# Designing a minibinder against ribosome-recycling factor

The target is ribosome-recycling factor from the Parcubacteria group.

Target sequence: MMQIIIEHKSEFDRAIEHLKTEFASVRSNRATPSLVEDIKIEAYGSEMRLKELASMTVPEARTIIVQPWDKTIIKDIERSLVKADLSVGIANDGTVIRLTFPPLTAETRQALLKVMNQKLEAARIQVRQIREKAREQIIKAEKEKTITEDDRFRAQKDLDELVKDYIDQIGVLGERKEEEILTV

Starting binder sequence: SRRIKRRIRRRLKKRIRRLTKRAKKLLAEVRKYQREAYELYEAYEEAEEDGSPDAPDLLAELAAAKAKQKKPAAKAIRPLRLAQRAKKRLKALQ

This is the structural model for those sequences.
Amino acid sequence: MMQIIIEHKSEFDRAIEHLKTEFASVRSNRATPSLVEDIKIEAYGSEMRLKELASMTVPEARTIIVQPWDKTIIKDIERSLVKADLSVGIANDGTVIRLTFPPLTAETRQALLKVMNQKLEAARIQVRQIREKAREQIIKAEKEKTITEDDRFRAQKDLDELVKDYIDQIGVLGERKEEEILTV
Amino acid sequence: SRRIKRRIRRRLKKRIRRLTKRAKKLLAEVRKYQREAYELYEAYEEAEEDGSPDAPDLLAELAAAKAKQKKPAAKAIRPLRLAQRAKKRLKALQ
Repeated sequence: MMQIIIEHKSEFDRAIEHLKTEFASVRSNRATPSLVEDIKIEAYGSEMRLKELASMTVPEARTIIVQPWDKTIIKDIERSLVKADLSVGIANDGTVIRLTFPPLTAETRQALLKVMNQKLEAARIQVRQIREKAREQIIKAEKEKTITEDDRFRAQKDLDELVKDYIDQIGVLGERKEEEILTV
Repeated sequence: SRRIKRRIRRRLKKRIRRLTKRAKKLLAEVRKYQREAYELYEAYEEAEEDGSPDAPDLLAELAAAKAKQKKPAAKAIRPLRLAQRAKKRLKALQ
């Protein structure tokens, strides 16, 4: 593989990592501790964050289990969670608090899919821009006689195959994120 | 006397500050391990999805990170309860 293509590989890799980061910011139908961990809890005569007072697990897609480190404050935690008005089901069994989140509405899912597709297309555009930059360098190298015409044809073919692989990776990421948004 | 009550209030305020500082230090350690566990959970989920041979090792690391939270969290409970008692005594002295 020509050195020019190798030098651009990190840019292609960064485009994929950027898309993964962008997808992390797209809400899915799955609850995460980040939804509640910073909620202010009145406990021990002070105001503390939930993540300081309890461990949290996600046993199912829309369920968060809150287990306080100190069982004696479980009612304080429940009271503060009710006051936070989260529009969720709150059940306290004396040992843990179970938070049940409603599924995303059809309208919200469609809006998230639109945002997801915009990010997918931006990633594809970024990959194509890197391809064009690499193509320009390959053509320039031939014009300056640093490589032969045969070298240029091989490099352009190798570049196109590499770009196809990255575009396919973007497609797979998109299919996985779409499934997360549409699945219960 | 008022002078005696003022001295007691000053001592209680110092005690509350020391207990709160100790609890905050322990809770910062808990948050460190919570952040580690979250990062490991994301790595584990990706490894499972990709069929990576790393998945079992990541799962073990995740369990270890979760377990590391228990000791500092348990140690923070007593200072927090003692600070609460001192705050109640301070309020009673007016």

Every structure and every effect on binding described here is computed rather than measured.

## Trial 1

What does the swap Arg35Met do in the binder's first helix?

Result: Predicted affinity rises, and the variant becomes the parent sequence for the next trial. Neither side chain keeps a steady hold on the target, and binder Asp50 loses its salt bridge to target Arg176, so the contacts do not explain the gain.

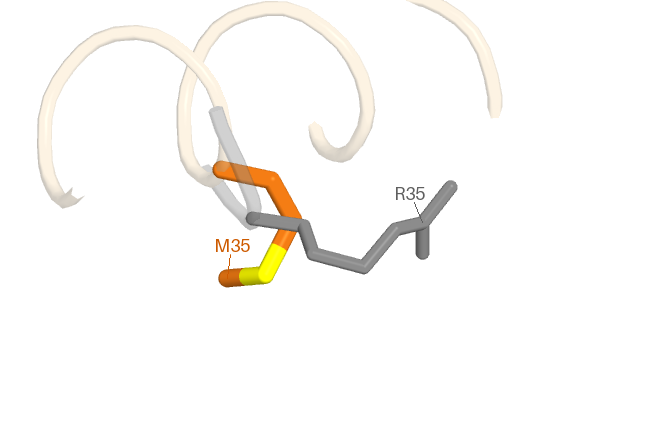
Arg35Met, with the old side chain gray and the new one orange; target residues, blue in close-ups, are too distant to appear here. Dashes in these pictures mark polar contacts in a single prediction; the discussion ignores those that don't recur across predictions.

## Trial 2

How does Leu80Phe, in the second helix, affect the design?

Result: Predicted affinity falls sharply, so Leu80 stays. The leucine rests against target Tyr44 and Met48, whereas the phenylalanine variant cannot be placed reliably on the target. Both side chains are hydrophobic, which suggests that shape matters here.

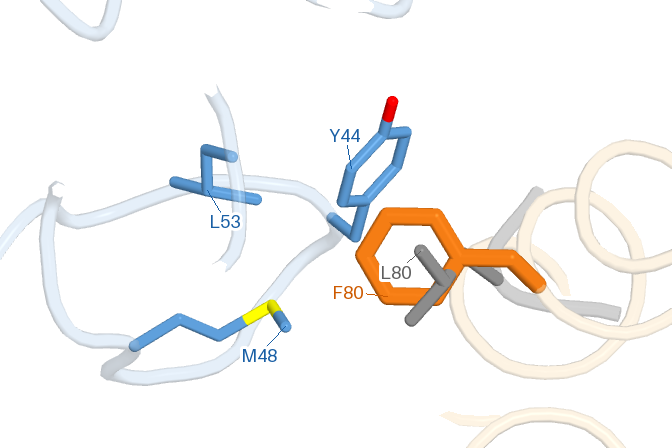
Leu80Phe laid onto the parent's pose, beside target Tyr44, Met48 and Leu53.

## Trial 3

What happens with Tyr38His/Glu49Trp/Gln84Lys, spread over both helices?

Result: Predicted binding is reduced, and the parent sequence stands. His38 gives up the tyrosine's contact with target Pro33, and binder Arg31 leaves target Lys51. Where Glu49 only grazes target Arg176, Trp49 lies against it and hydrogen-bonds to target Glu179. Lys84 meets target Tyr44 as glutamine does. The losses may outweigh the new contacts, but no single swap can be blamed.

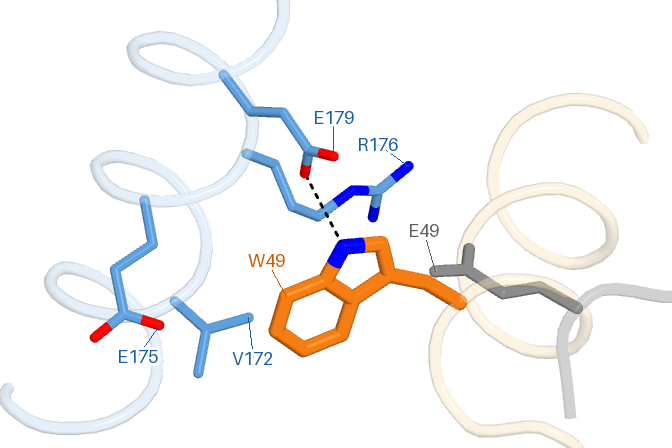
Glu49Trp with target Val172, Glu175, Arg176 and Glu179.

## Trial 4

How does the binder fare with Asp50Leu/Gln84Met/Lys87Glu?

Result: It ranks far lower, and the swaps are dropped. In the parent sequence, Asp50 on the first helix has no regular partner. On the second, Gln84 touches target Tyr44, and Lys87 hydrogen-bonds to the backbone of target Gly45. The variant has no dependable bound structure. Glutamate cannot donate that hydrogen bond, which is one possible cause.

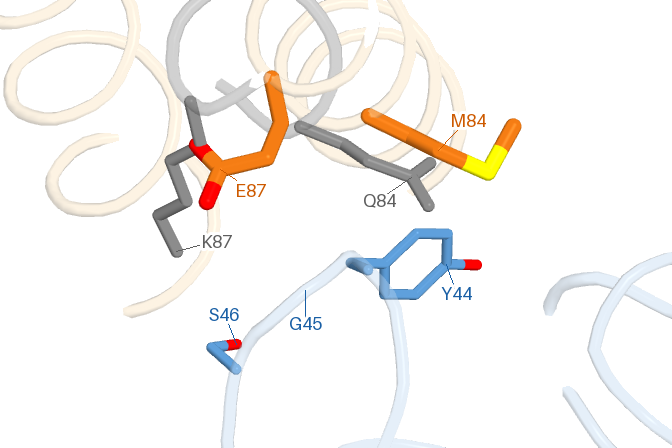
Lys87Glu and Gln84Met near target Tyr44, Gly45 and Ser46.

## Trial 5

What comes of Asp50Trp, which puts a large aromatic group on the first helix?

Result: Predicted binding is essentially unchanged, and Asp50 is retained. Unlike aspartate, the tryptophan reaches target Lys20. Binder Glu45 gains a salt bridge to target Arg30, while binder Glu49 gains a backbone hydrogen bond with target Arg176 but approaches the like-charged target Glu180. These effects may be small or may cancel.

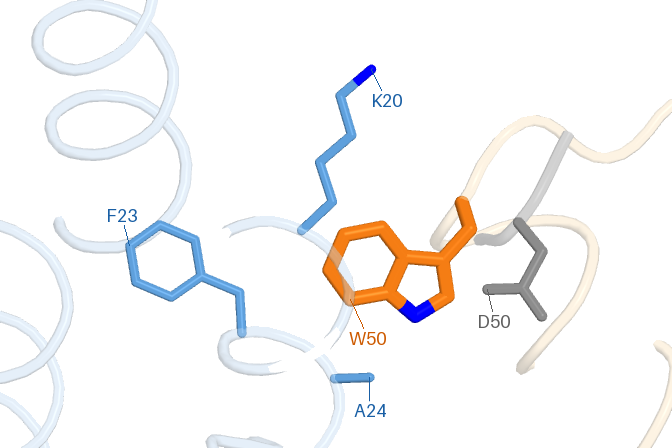
Asp50Trp with target Lys20, Phe23 and Ala24, the parent binder laid onto the new pose.

## Trial 6

What is the effect of Gln69Val in the second helix?

Result: The swap is predicted to be very harmful and is discarded. Gln69 leans on target Trp69, and with valine the binder's placement becomes uncertain. Valine is shorter and branches next to the backbone, so it may both miss the ring and suit the helix poorly.

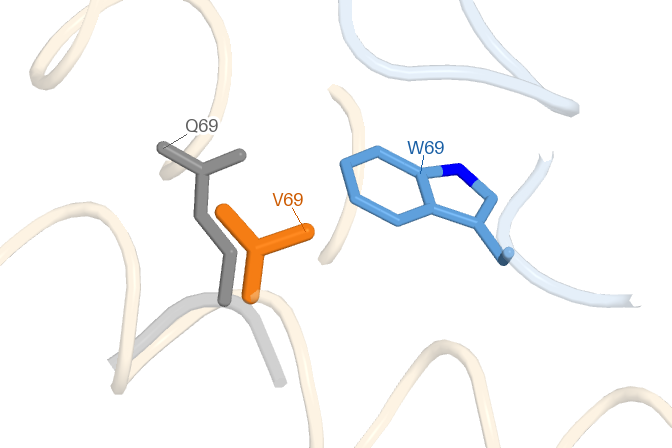
Binder swap Gln69Val beside target Trp69.

## Trial 7

What follows from Lys87Arg, which keeps a positive charge on the second helix?

Result: Predicted binding is improved, and Arg87 joins the parent sequence. Lysine touches target Gly45 and hydrogen-bonds to its backbone. Arginine bonds instead to the backbone of target Tyr44 and lies across both Gly45 and Ser46. Its broad, flat guanidinium group may fit this target loop more closely.

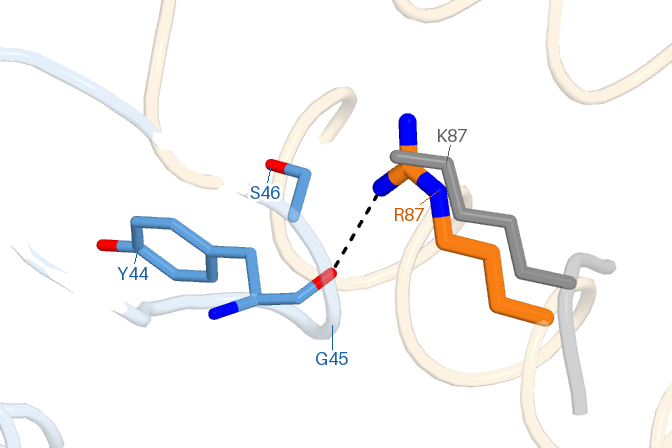
Lys87Arg with target Tyr44, Gly45 and Ser46.

## Trial 8

Where does Lys24Arg/Glu49Lys/Leu80Phe leave the design?

Result: Predicted affinity is much lower, so nothing is carried forward. On the first helix, Arg24 forms a salt bridge to target Glu52 that lysine lacks, Glu45 gains one to target Arg30, and position 49 remains unengaged. Phe80 meets target Tyr44 and Met48 just as leucine does. The contacts do not account for the drop, although trial 2 makes Phe80 the likeliest cause.

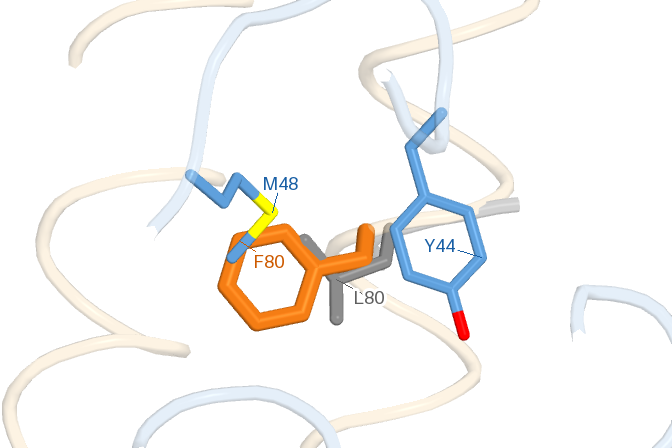
Leu80Phe with target Tyr44 and Met48.

## Trial 9

What happens when Leu27Ala shortens a side chain on the first helix?

Result: The design ranks higher and becomes the parent sequence. Leucine touches target Glu52, while alanine touches both Glu52 and Trp69. Binder Lys24 now also meets that glutamate, and binder Gln34 lies against target Met56 and hydrogen-bonds to its backbone, although binder Gln69 leaves target Trp69. Removing bulk may let the helix settle closer.

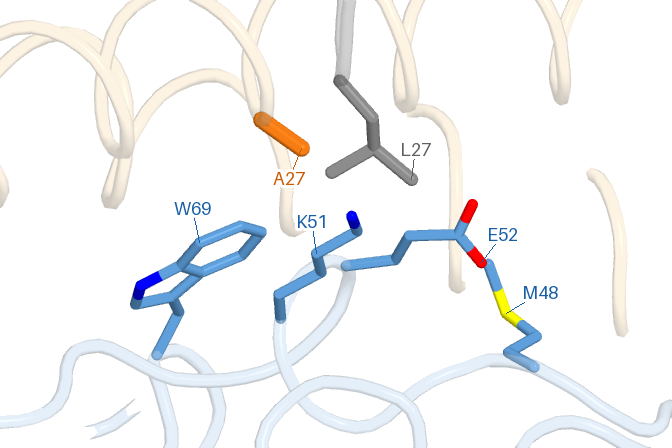
Leu27Ala among target Met48, Lys51, Glu52 and Trp69.

## Trial 10

How does Leu80Ile, an exchange between isomers, turn out?

Result: Predicted binding is greatly reduced, and leucine stays. Isoleucine keeps target Tyr44 and Met48 but trades target Leu53 for Trp69. Binder Lys24 and Ala27 no longer press against target Glu52, and binder Arg87 loses its hydrogen bond to target Tyr44. Moving the branch point seems to disturb the seating of both helices.

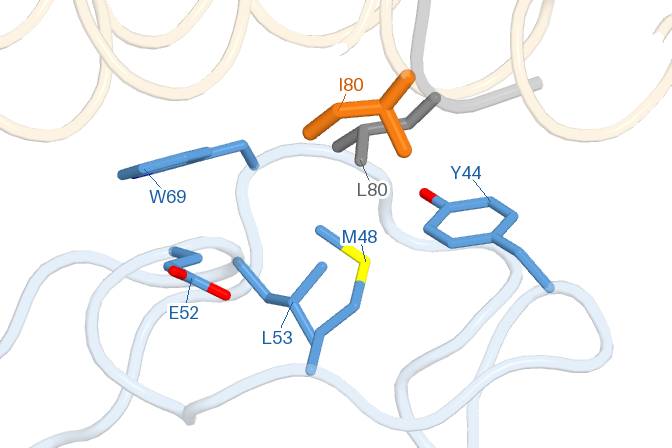
Leu80Ile with target Tyr44, Met48, Leu53 and Trp69.

## Trial 11

What do the swaps Gln34Lys/Glu45Gln/Arg81His do together?

Result: Predicted affinity falls steeply, and the parent sequence is kept. No reliable complex emerges. The swaps replace Gln34, which bonds to the backbone of target Met56, along with Glu45 and Arg81, which form salt bridges to target Arg30 and Asp70 respectively. Disturbing polar links on both helices probably contributes, though their shares cannot be separated.

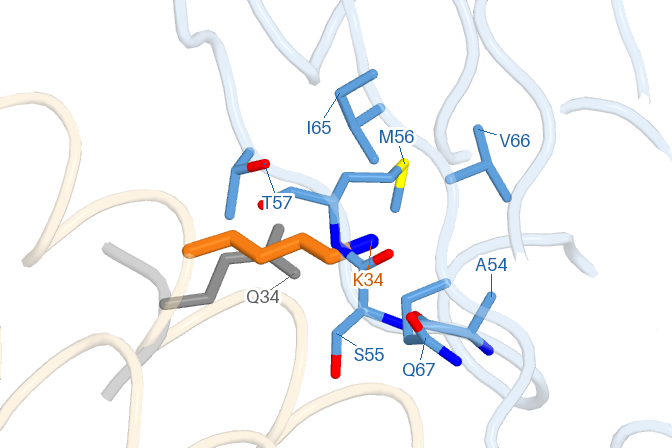
Gln34Lys laid onto the parent's pose, near target Ala54, Ser55, Met56 and Thr57.

## Trial 12

What does Lys24Arg do on its own?

Result: It is predicted to be harmless but brings no clear gain, so Lys24 remains. Either residue forms a salt bridge from the first helix to target Glu52, with lysine also lying against it. The shared positive charge may be enough here.

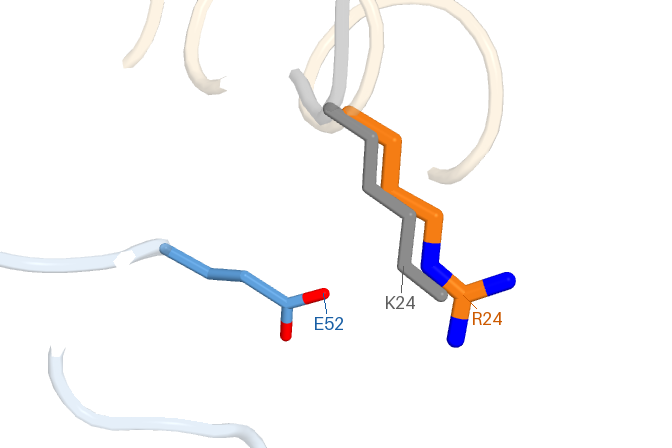
Lys24Arg beside target Glu52.

## Trial 13

How does the design respond to Ala73Ser in the second helix?

Result: Predicted affinity is about level, and alanine is retained. Both small residues sit against target Trp69, so there appears to be room for a hydroxyl group. A new salt bridge between binder Glu42 and target Arg30 brings no evident benefit.

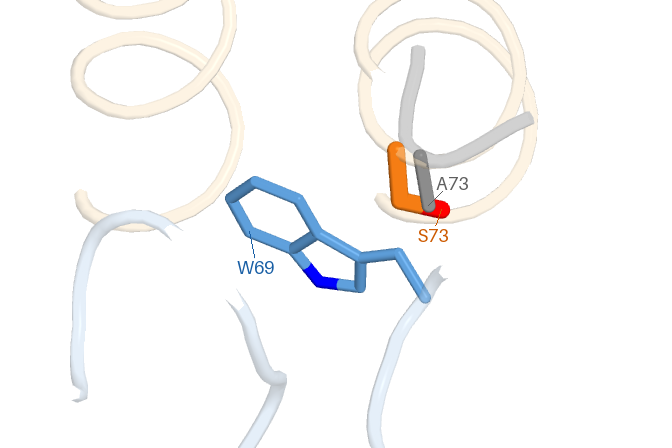
Ala73Ser beside target Trp69.

## Trial 14

What is the outcome of Gln34Leu/Tyr38Leu/Gln84Pro?

Result: The variant ranks far lower and is set aside. In the parent sequence, Gln34 bonds to the backbone of target Met56, Tyr38 covers target Thr32, Pro33 and Val58, and Gln84 touches target Tyr44. How the variant would dock is unclear. Leucine's side chain offers neither a hydrogen bond nor an aromatic face, and proline tends to break helices, so any of the swaps could contribute.

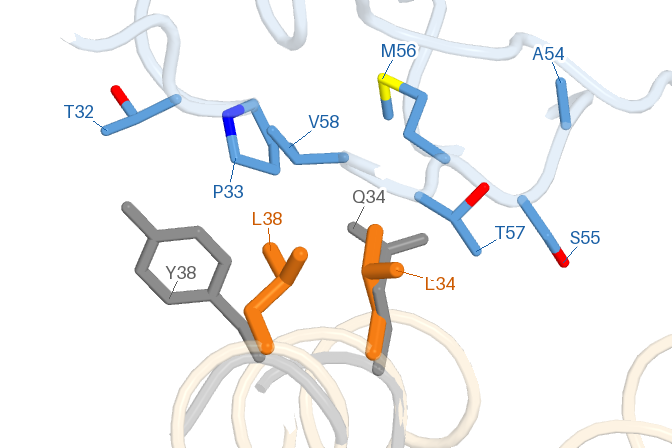
Tyr38Leu and Gln34Leu laid onto the parent's pose, near target Thr32, Pro33, Met56 and Val58.

## Trial 15

What happens when Leu80Ala trims this second-helix side chain to a methyl group?

Result: Predicted affinity is far lower, and the swap is not kept. Alanine still touches target Tyr44 but cannot reach target Met48 or Leu53, probably leaving the hydrophobic patch underfilled.

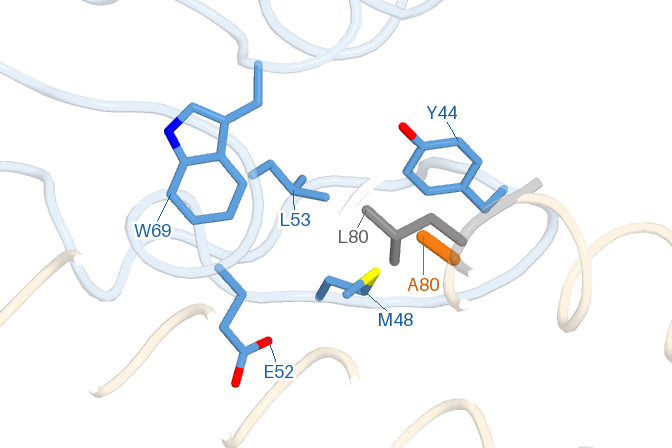
Leu80Ala with target Tyr44, Met48 and Leu53.

## Trial 16

How does Leu80Gln, a polar replacement of similar size, compare?

Result: This swap is predicted to be strongly harmful, so Leu80 remains. The variant finds no convincing position on the target. An amide in leucine's place among target Tyr44, Met48 and Leu53 would probably shed water without gaining good hydrogen-bond partners.

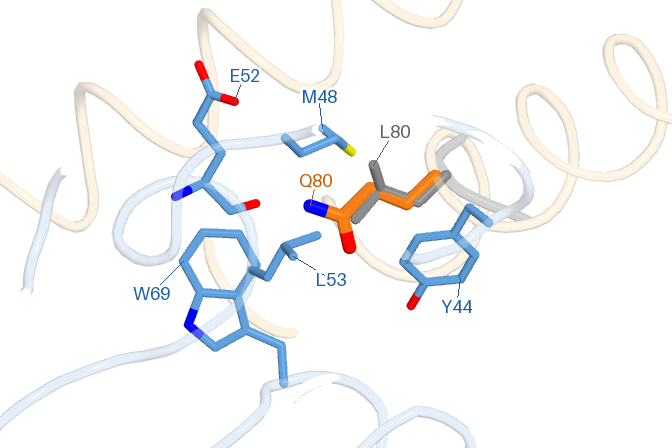
Leu80Gln laid onto the parent's pose, beside target Tyr44, Met48 and Leu53.

## Trial 17

What comes of Arg31His/Tyr41Ala/Glu49Lys, all on the first helix?

Result: Predicted affinity rises, and all three swaps enter the parent sequence. Arg31 forms a salt bridge to target Glu37 but sits beside the positive target Lys51. The largely neutral His31 touches both and hydrogen-bonds to Glu37. Ala41 gives up a hydrogen bond to the backbone of target Pro59, while Lys49, unlike glutamate, brushes target Arg176 and Glu179. Binder Tyr38 gains a hydrogen bond to the backbone of target Ala31. Relief of charge repulsion is a plausible reason, but no swap is tested alone.

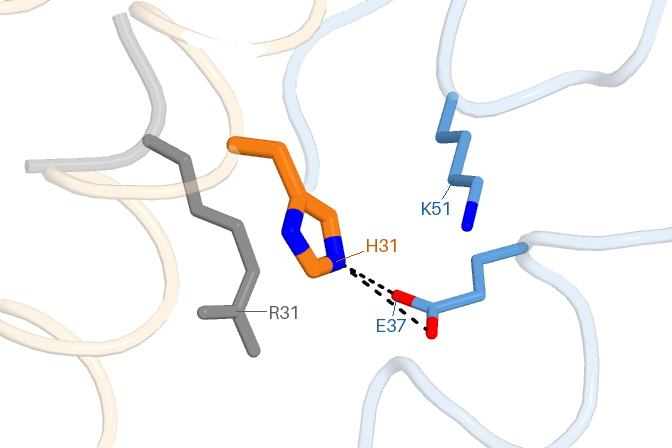
Arg31His with target Glu37 and Lys51.

## Trial 18

What does Gln34Asn, a shorter amide on the first helix, do?

Result: Predicted binding is roughly unchanged, and Gln34 stays. Asparagine preserves the hydrogen bond to the backbone of target Met56 but rests on target Ser55 instead. Binder Met35, Gln69 and Arg87 pick up contacts with target Pro33, Ser55 and Gly45 respectively, while binder Leu80 loses target Leu53. The amide may matter more than the side chain's length.

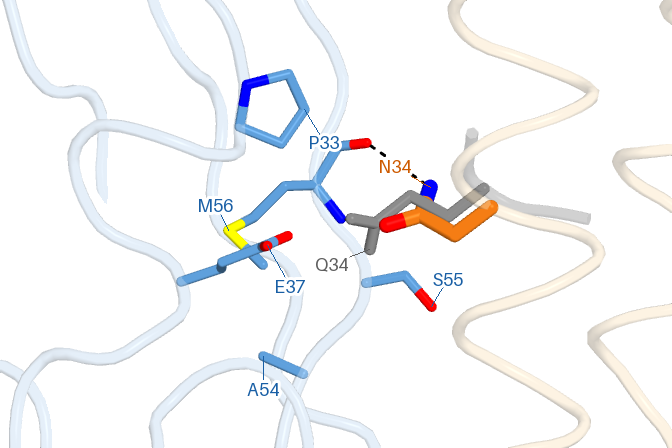
Gln34Asn near target Ala54, Ser55 and Met56.

## The final design and what this target wants

The best design is the one from trial 17. It carries Leu27Ala/Arg31His/Arg35Met/Tyr41Ala/Glu49Lys/Lys87Arg, its predicted affinity is far higher than at the start, and its interface is modelled with confidence.

Final binder sequence: SRRIKRRIRRRLKKRIRRLTKRAKKLAAEVHKYQMEAYELAEAYEEAEKDGSPDAPDLLAELAAAKAKQKKPAAKAIRPLRLAQRARKRLKALQ

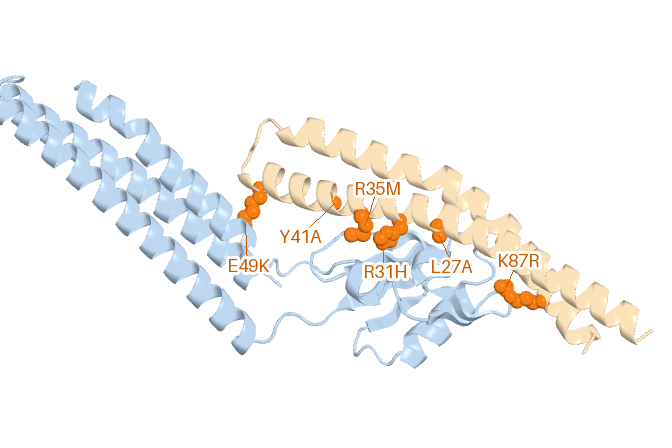
The final complex, with the target pale blue, the binder pale orange and side chains that differ from the start as orange spheres.

On the binder's second helix, the predictions most clearly favor leucine at 80, against target Tyr44, Met48 and Leu53. Size, shape and hydrophobicity all seem to count, since phenylalanine, isoleucine, alanine and glutamine each rank far lower. Arginine is preferred to lysine at 87, where it bonds to the backbone of the target's Tyr44 loop.

Around target Trp69, the favored design presents compact nonpolar side chains: Ala27, Val30, Ala73, Ala76 and Ile77. Alanine ranks above leucine at 27, and serine is tolerated at 73.

On the first helix, the predictions support an amide at 34 for the backbone of target Met56, and accept lysine or arginine at 24 beside target Glu52. Evidence for other binder residues comes only from combined swaps: His31 next to target Glu37 and Lys51, Tyr38 over target Pro33, and Glu45 and Arg81 paired with target Arg30 and Asp70.

The predictions argue against replacing binder Leu80, against valine at binder position 69, and against combinations that remove hydrogen bonds to the target's backbone at 34 or 87, or put proline in the second helix. Extra contacts, such as those of binder Trp50, do not by themselves raise predicted affinity.